# Reading an antibody interface on Hsp15, step by step

The starting antibody covers a charged patch of the heat shock protein Hsp15 from Paracoccus. Its heavy chain (HC) rests against a short, glutamate-rich helix, while its light chain (LC) lies over the neighbouring strands and a loop.

The target: MSETAETLRLDKWLFFARFFKSRGVAAERIERGGIRLNGQPCRKPGRAIRPGDLIVISAFGHLRCIRVTALPERRGPASEARESYEILDDGAAQKSG

The starting Fv: VH: DVQLQESGPSLVKPSQTLSLTCSVTGDSISSKRWSWIRKFPGNRLEYMGYVLSETSTSYNPSLKSRISITRDTSKNQYYLDLNSVTTEDTATYYCANLKQGYWGQGTLVTVSA VL: DIVLTQSPATLSVTPGNSVSLSCRASQSIYKVLHWYQQKSHESPRLLIKYASESISGIPSRFSGSGSGTDFTLSINSVETEDFGMYFCQQTSSLPYTFGGGTKLEIK

Structure prediction before any mutation:
Amino acid sequence: MSETAETLRLDKWLFFARFFKSRGVAAERIERGGIRLNGQPCRKPGRAIRPGDLIVISAFGHLRCIRVTALPERRGPASEARESYEILDDGAAQKSG
Amino acid sequence: DVQLQESGPSLVKPSQTLSLTCSVTGDSISSKRWSWIRKFPGNRLEYMGYVLSETSTSYNPSLKSRISITRDTSKNQYYLDLNSVTTEDTATYYCANLKQGYWGQGTLVTVSA
Amino acid sequence: DIVLTQSPATLSVTPGNSVSLSCRASQSIYKVLHWYQQKSHESPRLLIKYASESISGIPSRFSGSGSGTDFTLSINSVETEDFGMYFCQQTSSLPYTFGGGTKLEIK
């Protein structure tokens, strides 16, 4: 058994967390650029991510800096998806309570 | 603001089911992960599991066949059922939302003949 | 399961002095480690998340450092209210696990 922490592919995670409508759209968006992982550009949809990773993504006309807090096993309802991450303040986004 | 409160019996006999309720006020339980954690005599903490929804739960493998965590959103409560208890299940039980850092005050459950 | 080993088990300190508490993980958990304080008859209180990130309402004398397998909670100028139990917790991998704790007591 592996002793390393559990991981999930970036494209799967973005789809499960409801940032994109399908895994394919997520993969295409990653490959075309505009996503940063832990401060670095990432164009690999299969990049392994884990809890604690920071993702910067351009969505809804704004940059969003998010922390992965969980790796869901499936794409669930929006309320469940939001439990997989934490939105960090970036100064331009409306604060969510 | 947000408060969690454990309730249930303080004494359970071996082989019975330990059943606890966590009542949550100040926030809705329907959109968040709600956990059970226990502290044994000697201060060892054990994460027991969480419920997120009726189809999304996670349980510590050490408890997997004995544990069930469920919720009732209309009462804003979630529950722990631990089957077939032994004296080794004597502990203080906490309900918690770990992401936000909210914990109940804990309830001591003693398993004794 | 990821084992978190805390040391020392007990740490005696005179108020005003500074201390460091250690937590070691059995495998890399990157920075996904959190520190809690638990005083007698109270619930655990989150002090530090993700190894080093501060929590609103926690005195600045509490700070954390480390990554990978070795982590430290530092308390600068310990106050009498700080005595109690301290636990580390990892949420990198299920099941989540806690360290065995360090008791901070007055010397």
């Amino acid at each position: 058994m592996s002793e390393t922490a559990e991981t999930l592919r970036l494209d799967k995670w973005l789809f499960f967390a409801r940032f994109f409508k399908s895994r394919g759209v997520a993969a295409e968006r990653i490959e075309r650029g505009g996503i940063r992982l832990n401060g670095q550009p990432c164009r690999k949809p299969g990049r392994a991510i884990r809890p604690g990773d920071l993702i910067v993504i351009s969505a809804f006309g704004h940059l969003r800096c998010i922390r992965v807090t969980a790796l869901p096993e499936r794409r669930g309802p929006a309320s469940e998806a939001r439990e997989s991450y934490e939105i960090l303040d970036d100064g331009a986004a409306q604060k969510s309570g | 603001d947000v408060q969690l409160q454990e309730s249930g019996p303080s004494l359970v006999k071996p082989s019975q089911t330990l059943s606890l309720t966590c009542s949550v006020t100040g926030d809705s339980i329907s959109s968040k992960r709600w956990s059970w954690i226990r502290k044994f005599p000697g201060n060892r903490l054990e994460y027991m599991g969480y419920v997120l929804s009726e189809t999304s739960t996670s349980y510590n493998p050490s408890l997997k066949s004995r544990i069930s965590i469920t919720r009732d959103t209309s009462k804003n409560q979630y529950y722990l059922d631990l089957n077939s208890v032994t004296t080794e299940d004597t502990a203080t039980y906490y309900c918690a939302n770990l992401k936000q850092g909210y914990w109940g005050q804990g309830t001591l459950v003693t398993v004794s003949a | 399961d990821i084992v978190l080993t805390q040391s020392p088990a007990t740490l005696s300190v005179t108020p005003g002095n500074s201390v460091s508490l250690s937590c070691r993980a059995s495998q890399s958990i990157y920075k996904v480690l959190h520190w809690y304080q638990q005083k007698s008859h109270e619930s655990p209180r989150l002090l530090i998340k993700y190894a080093s990130e501060s929590i609103s309402g926690i005195p600045s004398r509490f700070s954390g450092s480390g990554s990978g397998t070795d982590f430290t909670l530092s308390i600068n100028s310990v106050e009498t209210e700080d005595f109690g139990m301290y636990f580390c917790q990892q949420t990198s991998s299920l099941p989540y696990t806690f360290g065995g704790g360090t008791k901070l007591e007055i010397k």

Residues are numbered sequentially along each chain, and those without an HC or LC prefix belong to the target. Every structure and binding effect here is computed, with nothing measured. Each step is compared with the baseline, the best design so far.

## HC S30G/L52I/S56K and LC T91I

What comes of changing CDR-H1, H2 and L3 together? The modelled interface deteriorates sharply, and no reliable pose emerges. In the baseline, HC Leu52 lies against Glu80 and Glu83, HC Ser56 and LC Thr91 only graze the target, and HC Ser30 has no lasting contact. Isoleucine branches closer to the backbone than leucine and may fit the helix poorly, but any of the four could be responsible.

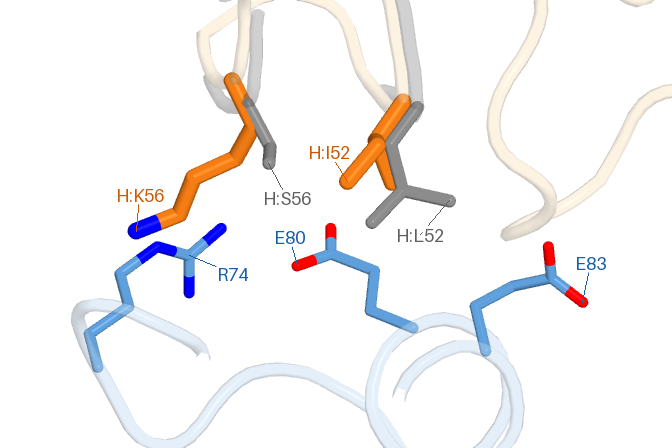
HC L52I/S56K laid onto the earlier pose near Arg74, Glu80 and Glu83, with old side chains gray, new ones orange and target residues blue. Throughout, dashed lines are the polar contacts of just the one model drawn; the text follows the consensus of the predictions, so the two can differ.

## LC K31Y

How does tyrosine compare with lysine in CDR-L1? The variant is predicted to bind more tightly and becomes the baseline. LC Lys31 had no stable contact, whereas LC Tyr31 sits against Gly52 and hydrogen-bonds to its backbone. Glycine leaves its backbone exposed, which probably suits a flat ring with a hydroxyl. LC Tyr30 also settles against Gly52 and Asp53, while LC Tyr50 leaves Gly52.

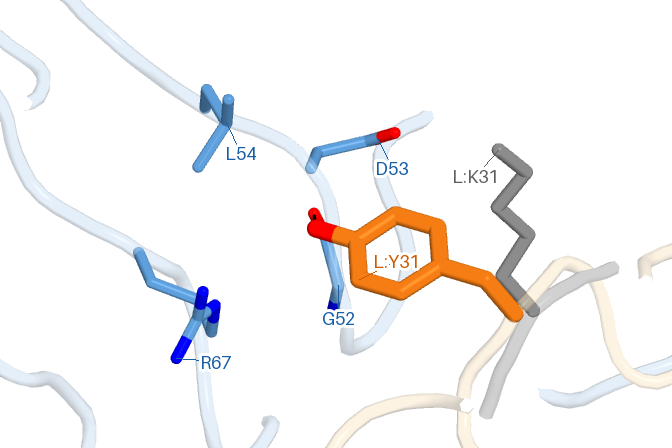
LC K31Y beside Gly52, Asp53, Leu54 and Arg67.

## HC S31G/S56N and LC Y30W/V32P

What do four substitutions across CDR-H1, H2 and L1 bring? Together they are predicted to be harmful. HC Asn56 gains a hydrogen bond to Glu80, LC Trp30 reaches Asn38 but leaves Gly52, and LC Pro32 nestles against Pro51. However, HC Gly31 gives up serine's packing on Ser79, and LC Tyr31 loses its bond to Gly52. Those losses may outweigh the gains.

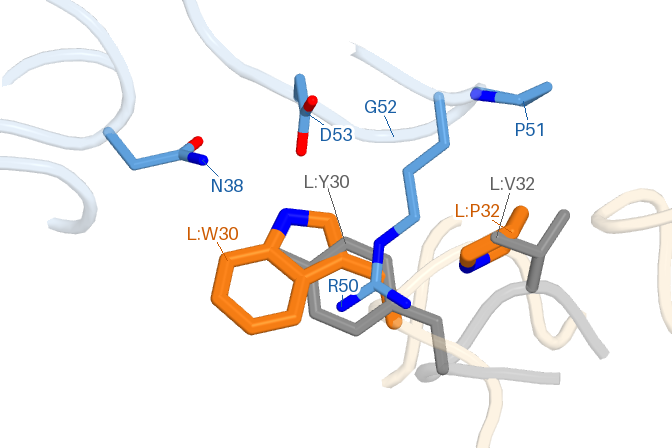
LC Y30W/V32P near Asn38, Arg50, Pro51, Gly52 and Asp53.

## HC S31N and LC V32I

How do slightly larger side chains fare in each chain's first CDR? Binding is predicted to be far weaker, with no dependable pose. HC Ser31 had rested on Ser79, and LC Val32 had brushed Pro51 and Gly52. Crowding at either site is plausible, but the two cannot be separated.

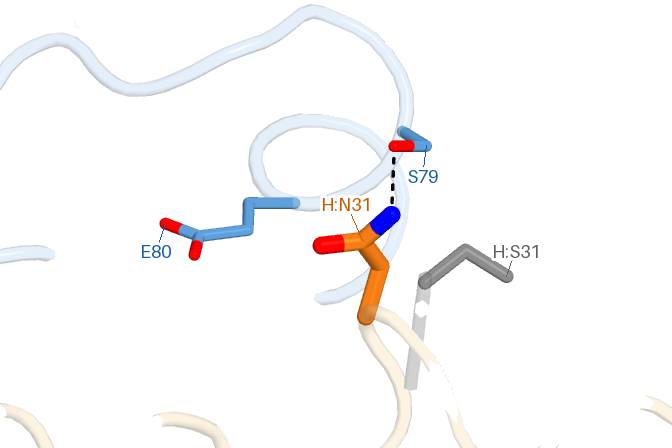
HC S31N near Ser79 and Glu80.

## HC L52F/K99L and LC T91F/S92N

What follows from a mostly hydrophobic set in CDR-H2, H3 and L3? The modelled interface deteriorates severely, leaving the pose uncertain. HC Lys99 had hydrogen-bonded to the backbone of Arg82 and Tyr85 at the helix's end, which a leucine side chain cannot do. That is one likely cost. Phenylalanine also adds bulk at HC 52, against the helix, and at LC 91, which like LC 92 had skimmed Pro51.

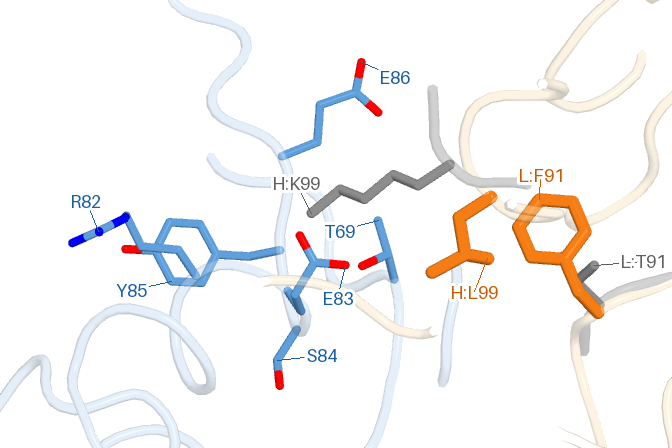
HC K99L and LC T91F laid onto the earlier pose, with Thr69 and Arg82 through Glu86.

## HC T57Y/S58N/Q100R and LC S92A

What happens when CDR-H2, H3 and L3 change at these four sites? The modelled interface improves, and all four substitutions enter the baseline. HC Arg100 forms a salt bridge with Glu83, where glutamine had no steady partner, and HC Lys99 adds a bond to the Glu83 backbone. HC Ser53 loses its bond to Glu80.

HC Tyr57 has no consistent contact, HC Asn58 grazes Met1, and LC Ala92 stays lightly against Pro51. Charge pairing on the acidic helix is an appealing explanation, though this step isolates no single substitution.

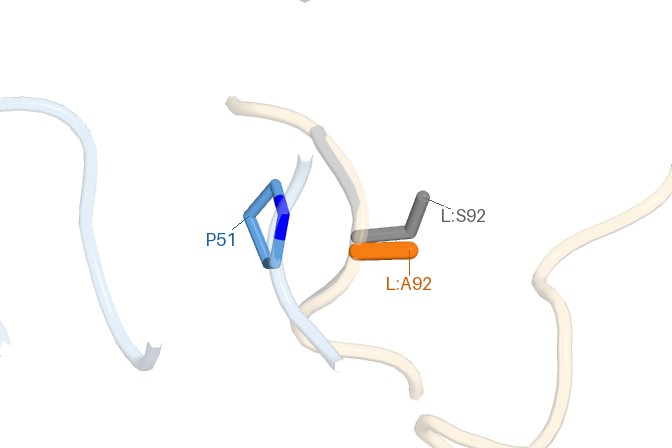
LC S92A next to Pro51.

## HC L52I/Y57L and LC E53D/L94P

How does the baseline respond to these changes in CDR-H2, L2 and L3? The set is predicted to be very harmful. Yet HC Ile52 still lies against Glu80, LC Asp53 keeps the salt bridge to Arg67, and LC Pro94 gains packing on Glu3. HC 57 has no firm contact before or after. The contacts do not explain this loss.

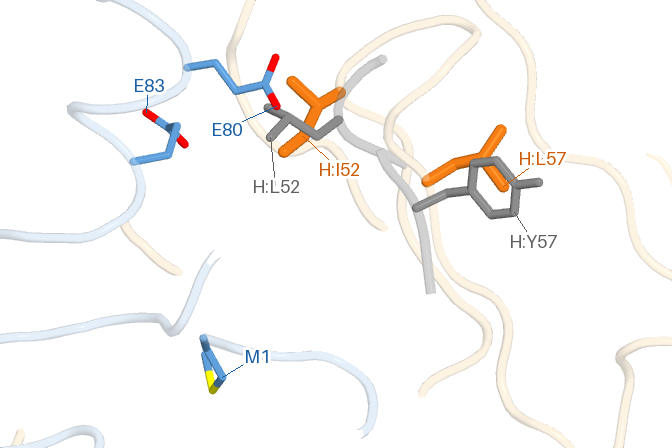
HC L52I/Y57L with Met1, Glu80 and Glu83.

## HC K99Y and LC A92Y

What does a tyrosine in each chain's third CDR do? The pair is predicted to bind much more weakly, and no convincing pose is found. HC Lys99 had bonded to the backbone of Arg82, Glu83 and Tyr85. Carbonyls at the end of a helix welcome a positive charge, which neither tyrosine nor the earlier leucine supplies. LC Tyr92, replacing an alanine that skimmed Pro51, may also be too large.

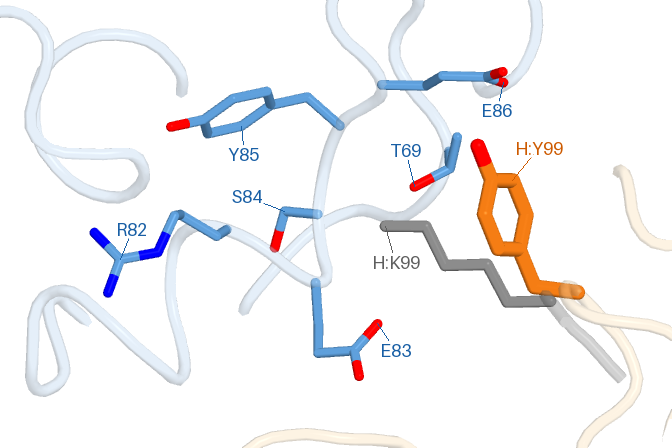
HC K99Y laid onto the earlier pose, with Thr69 and Arg82 through Glu86.

## HC L52A/N58P

What if CDR-H2 takes an alanine and a proline? The modelled interface deteriorates drastically, with no trustworthy pose. Alanine removes most of the side chain that lay against Glu80, and proline may distort the backbone where HC Asn58 grazed Met1. Isoleucine, phenylalanine and alanine at HC 52 have all appeared in much poorer designs, although never alone.

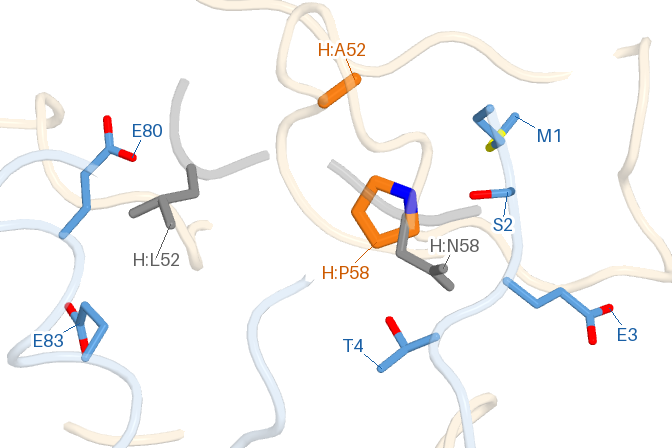
HC L52A/N58P laid onto the earlier pose, with Met1 through Thr4, Glu80 and Glu83.

## HC S56R and LC Y30R

What is the effect of an arginine in both CDR-H2 and CDR-L1? The pair is predicted to be helpful and is carried into the baseline. HC Arg56, replacing a serine with no lasting contact, forms a salt bridge with Glu80 and lies against Glu3 and Glu73. LC Arg30 keeps tyrosine's packing on Arg50, adding a salt bridge to Asp53 and a hydrogen bond to the Pro51 backbone.

HC Arg33 and HC Tyr50 now engage Glu3, while the bonds from HC Arg33 to Glu83 and HC Thr55 to Arg74 disappear. Each new arginine sits near a like charge, Arg74 or Arg50, but the acidic partners seem to compensate.

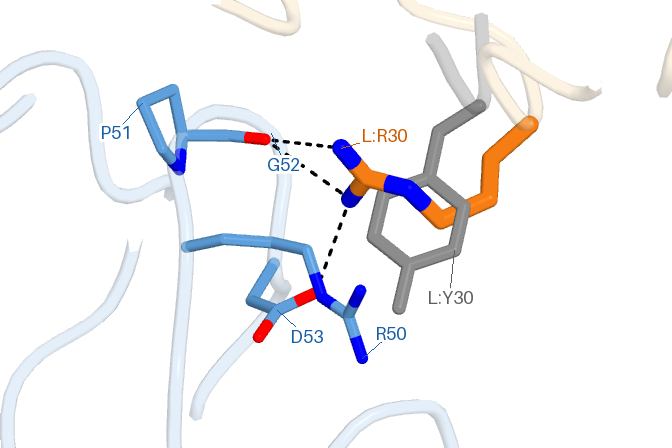
LC Y30R among Arg50, Pro51, Gly52 and Asp53.

## HC S31G/N58S

How do smaller residues in CDR-H1 and H2 fare? This variant is predicted to bind more weakly. HC Ser58 preserves asparagine's bond to the Glu3 backbone, but HC Gly31 loses serine's hydrogen bond to Ser79 and its packing on Ser79 and Glu80. That loss is a plausible cause, consistent with the earlier S31G variant. HC Tyr57 also leaves Met1, though it gains a backbone bond to Glu3.

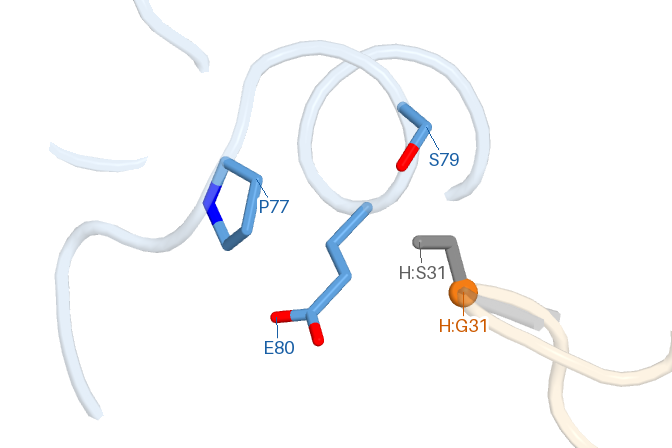
HC S31G near Pro77, Ser79 and Glu80.

## HC W34N and LC S93R

What changes with asparagine in CDR-H1 and arginine in CDR-L3? The pair is predicted to be harmless but no better, so the baseline stays. LC Arg93 turns a glancing contact with Glu6 into a salt bridge, while HC 34 has no regular contact either way. A bond to Ser2 is lost at HC Thr55 and gained at HC Asn58. The new bridge may be too exposed to matter, or offset by losing the tryptophan.

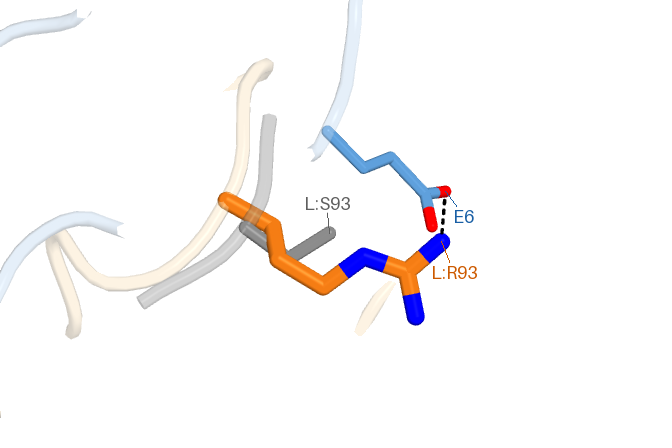
LC S93R beside Glu6.

## HC S30T and LC A51T

What do threonines in CDR-H1 and CDR-L2 contribute? The modelled interface holds about level, and neither is kept. Both positions lack persistent target contacts before and after, which probably explains the tolerance. LC Tyr31 picks up a hydrogen bond to Arg67 without evident benefit.

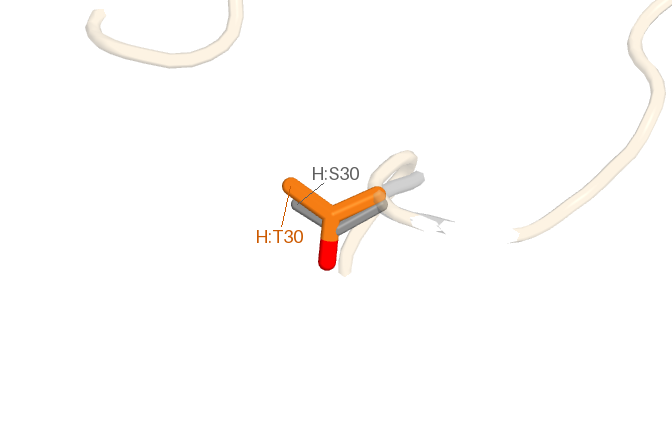
HC S30T, with no target residue close enough to draw.

## HC Y57A

What happens when this CDR-H2 tyrosine shrinks to alanine? The substitution is predicted to be highly harmful. In the current baseline, HC Tyr57 lies against Met1 and makes backbone hydrogen bonds with Ser2. Alanine keeps none of this, and HC Arg33 and HC Tyr50 lose Glu3 too. The ring appears to help hold the target's N-terminal tail in place, although it made no steady contact when first introduced.

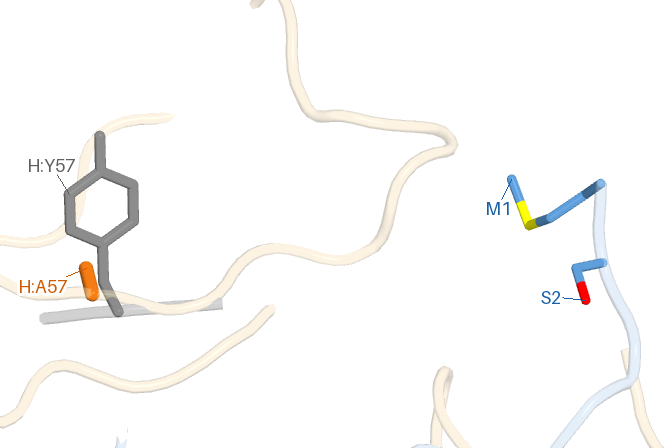
HC Y57A beside Met1 and Ser2.

## HC T55S

What does removing one methyl group in CDR-H2 do? Predicted binding is essentially unchanged, and threonine stays. Its backbone hydrogen bond with Ser2 gives way to light contact with Met1 and Ser2, suggesting that this bond matters little.

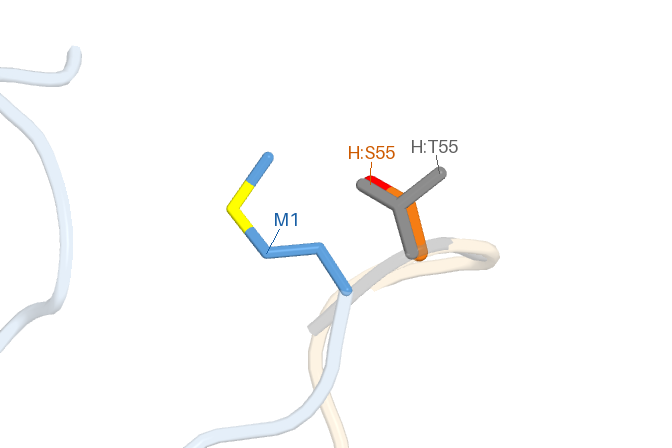
HC T55S near Met1.

## What Hsp15 wants from a binder

The best design carries HC S56R/T57Y/S58N/Q100R and LC Y30R/K31Y/S92A. It is predicted to bind far more tightly than the start, with a confidently modelled interface.

Its sequence: VH: DVQLQESGPSLVKPSQTLSLTCSVTGDSISSKRWSWIRKFPGNRLEYMGYVLSETRYNYNPSLKSRISITRDTSKNQYYLDLNSVTTEDTATYYCANLKRGYWGQGTLVTVSA VL: DIVLTQSPATLSVTPGNSVSLSCRASQSIRYVLHWYQQKSHESPRLLIKYASESISGIPSRFSGSGSGTDFTLSINSVETEDFGMYFCQQTASLPYTFGGGTKLEIK

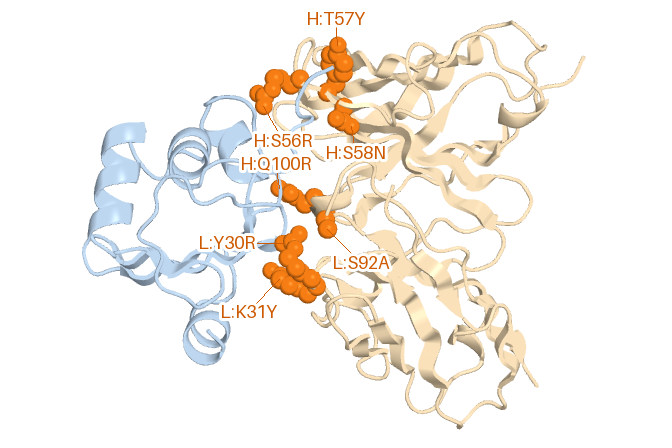
The whole final complex, with the target pale blue, the binder pale orange and side chains that differ from the start as orange spheres.

Along the acidic helix, the predictions favor positive side chains: HC Arg56 for Glu80, HC Arg100 for Glu83, and HC Lys99 for the backbone at the helix's end. They also favor keeping a small hydroxyl at HC 31 beside Ser79 and leucine at HC 52 against Glu80. These preferences are inferred from combined substitutions.

The two tyrosines have the most direct support, since each position was changed alone. LC Tyr31 covers Gly52, and HC Tyr57 holds the N-terminal tail, where HC Arg33 and HC Tyr50 meet Glu3. Elsewhere, LC Arg30 pairs with Asp53, while LC Lys49 and LC Glu53 retain their salt bridges to Glu86 and Arg67.

The predictions argue against shrinking HC Tyr57, neutralizing HC Lys99 or replacing HC Ser31 and HC Leu52. Extra bulk near Pro51, at LC 32, 91 or 92, also looks risky, though it was never tried alone. An added salt bridge at Glu6 brings no evident gain, so charge pairs appear most useful where packing or backbone bonds support them.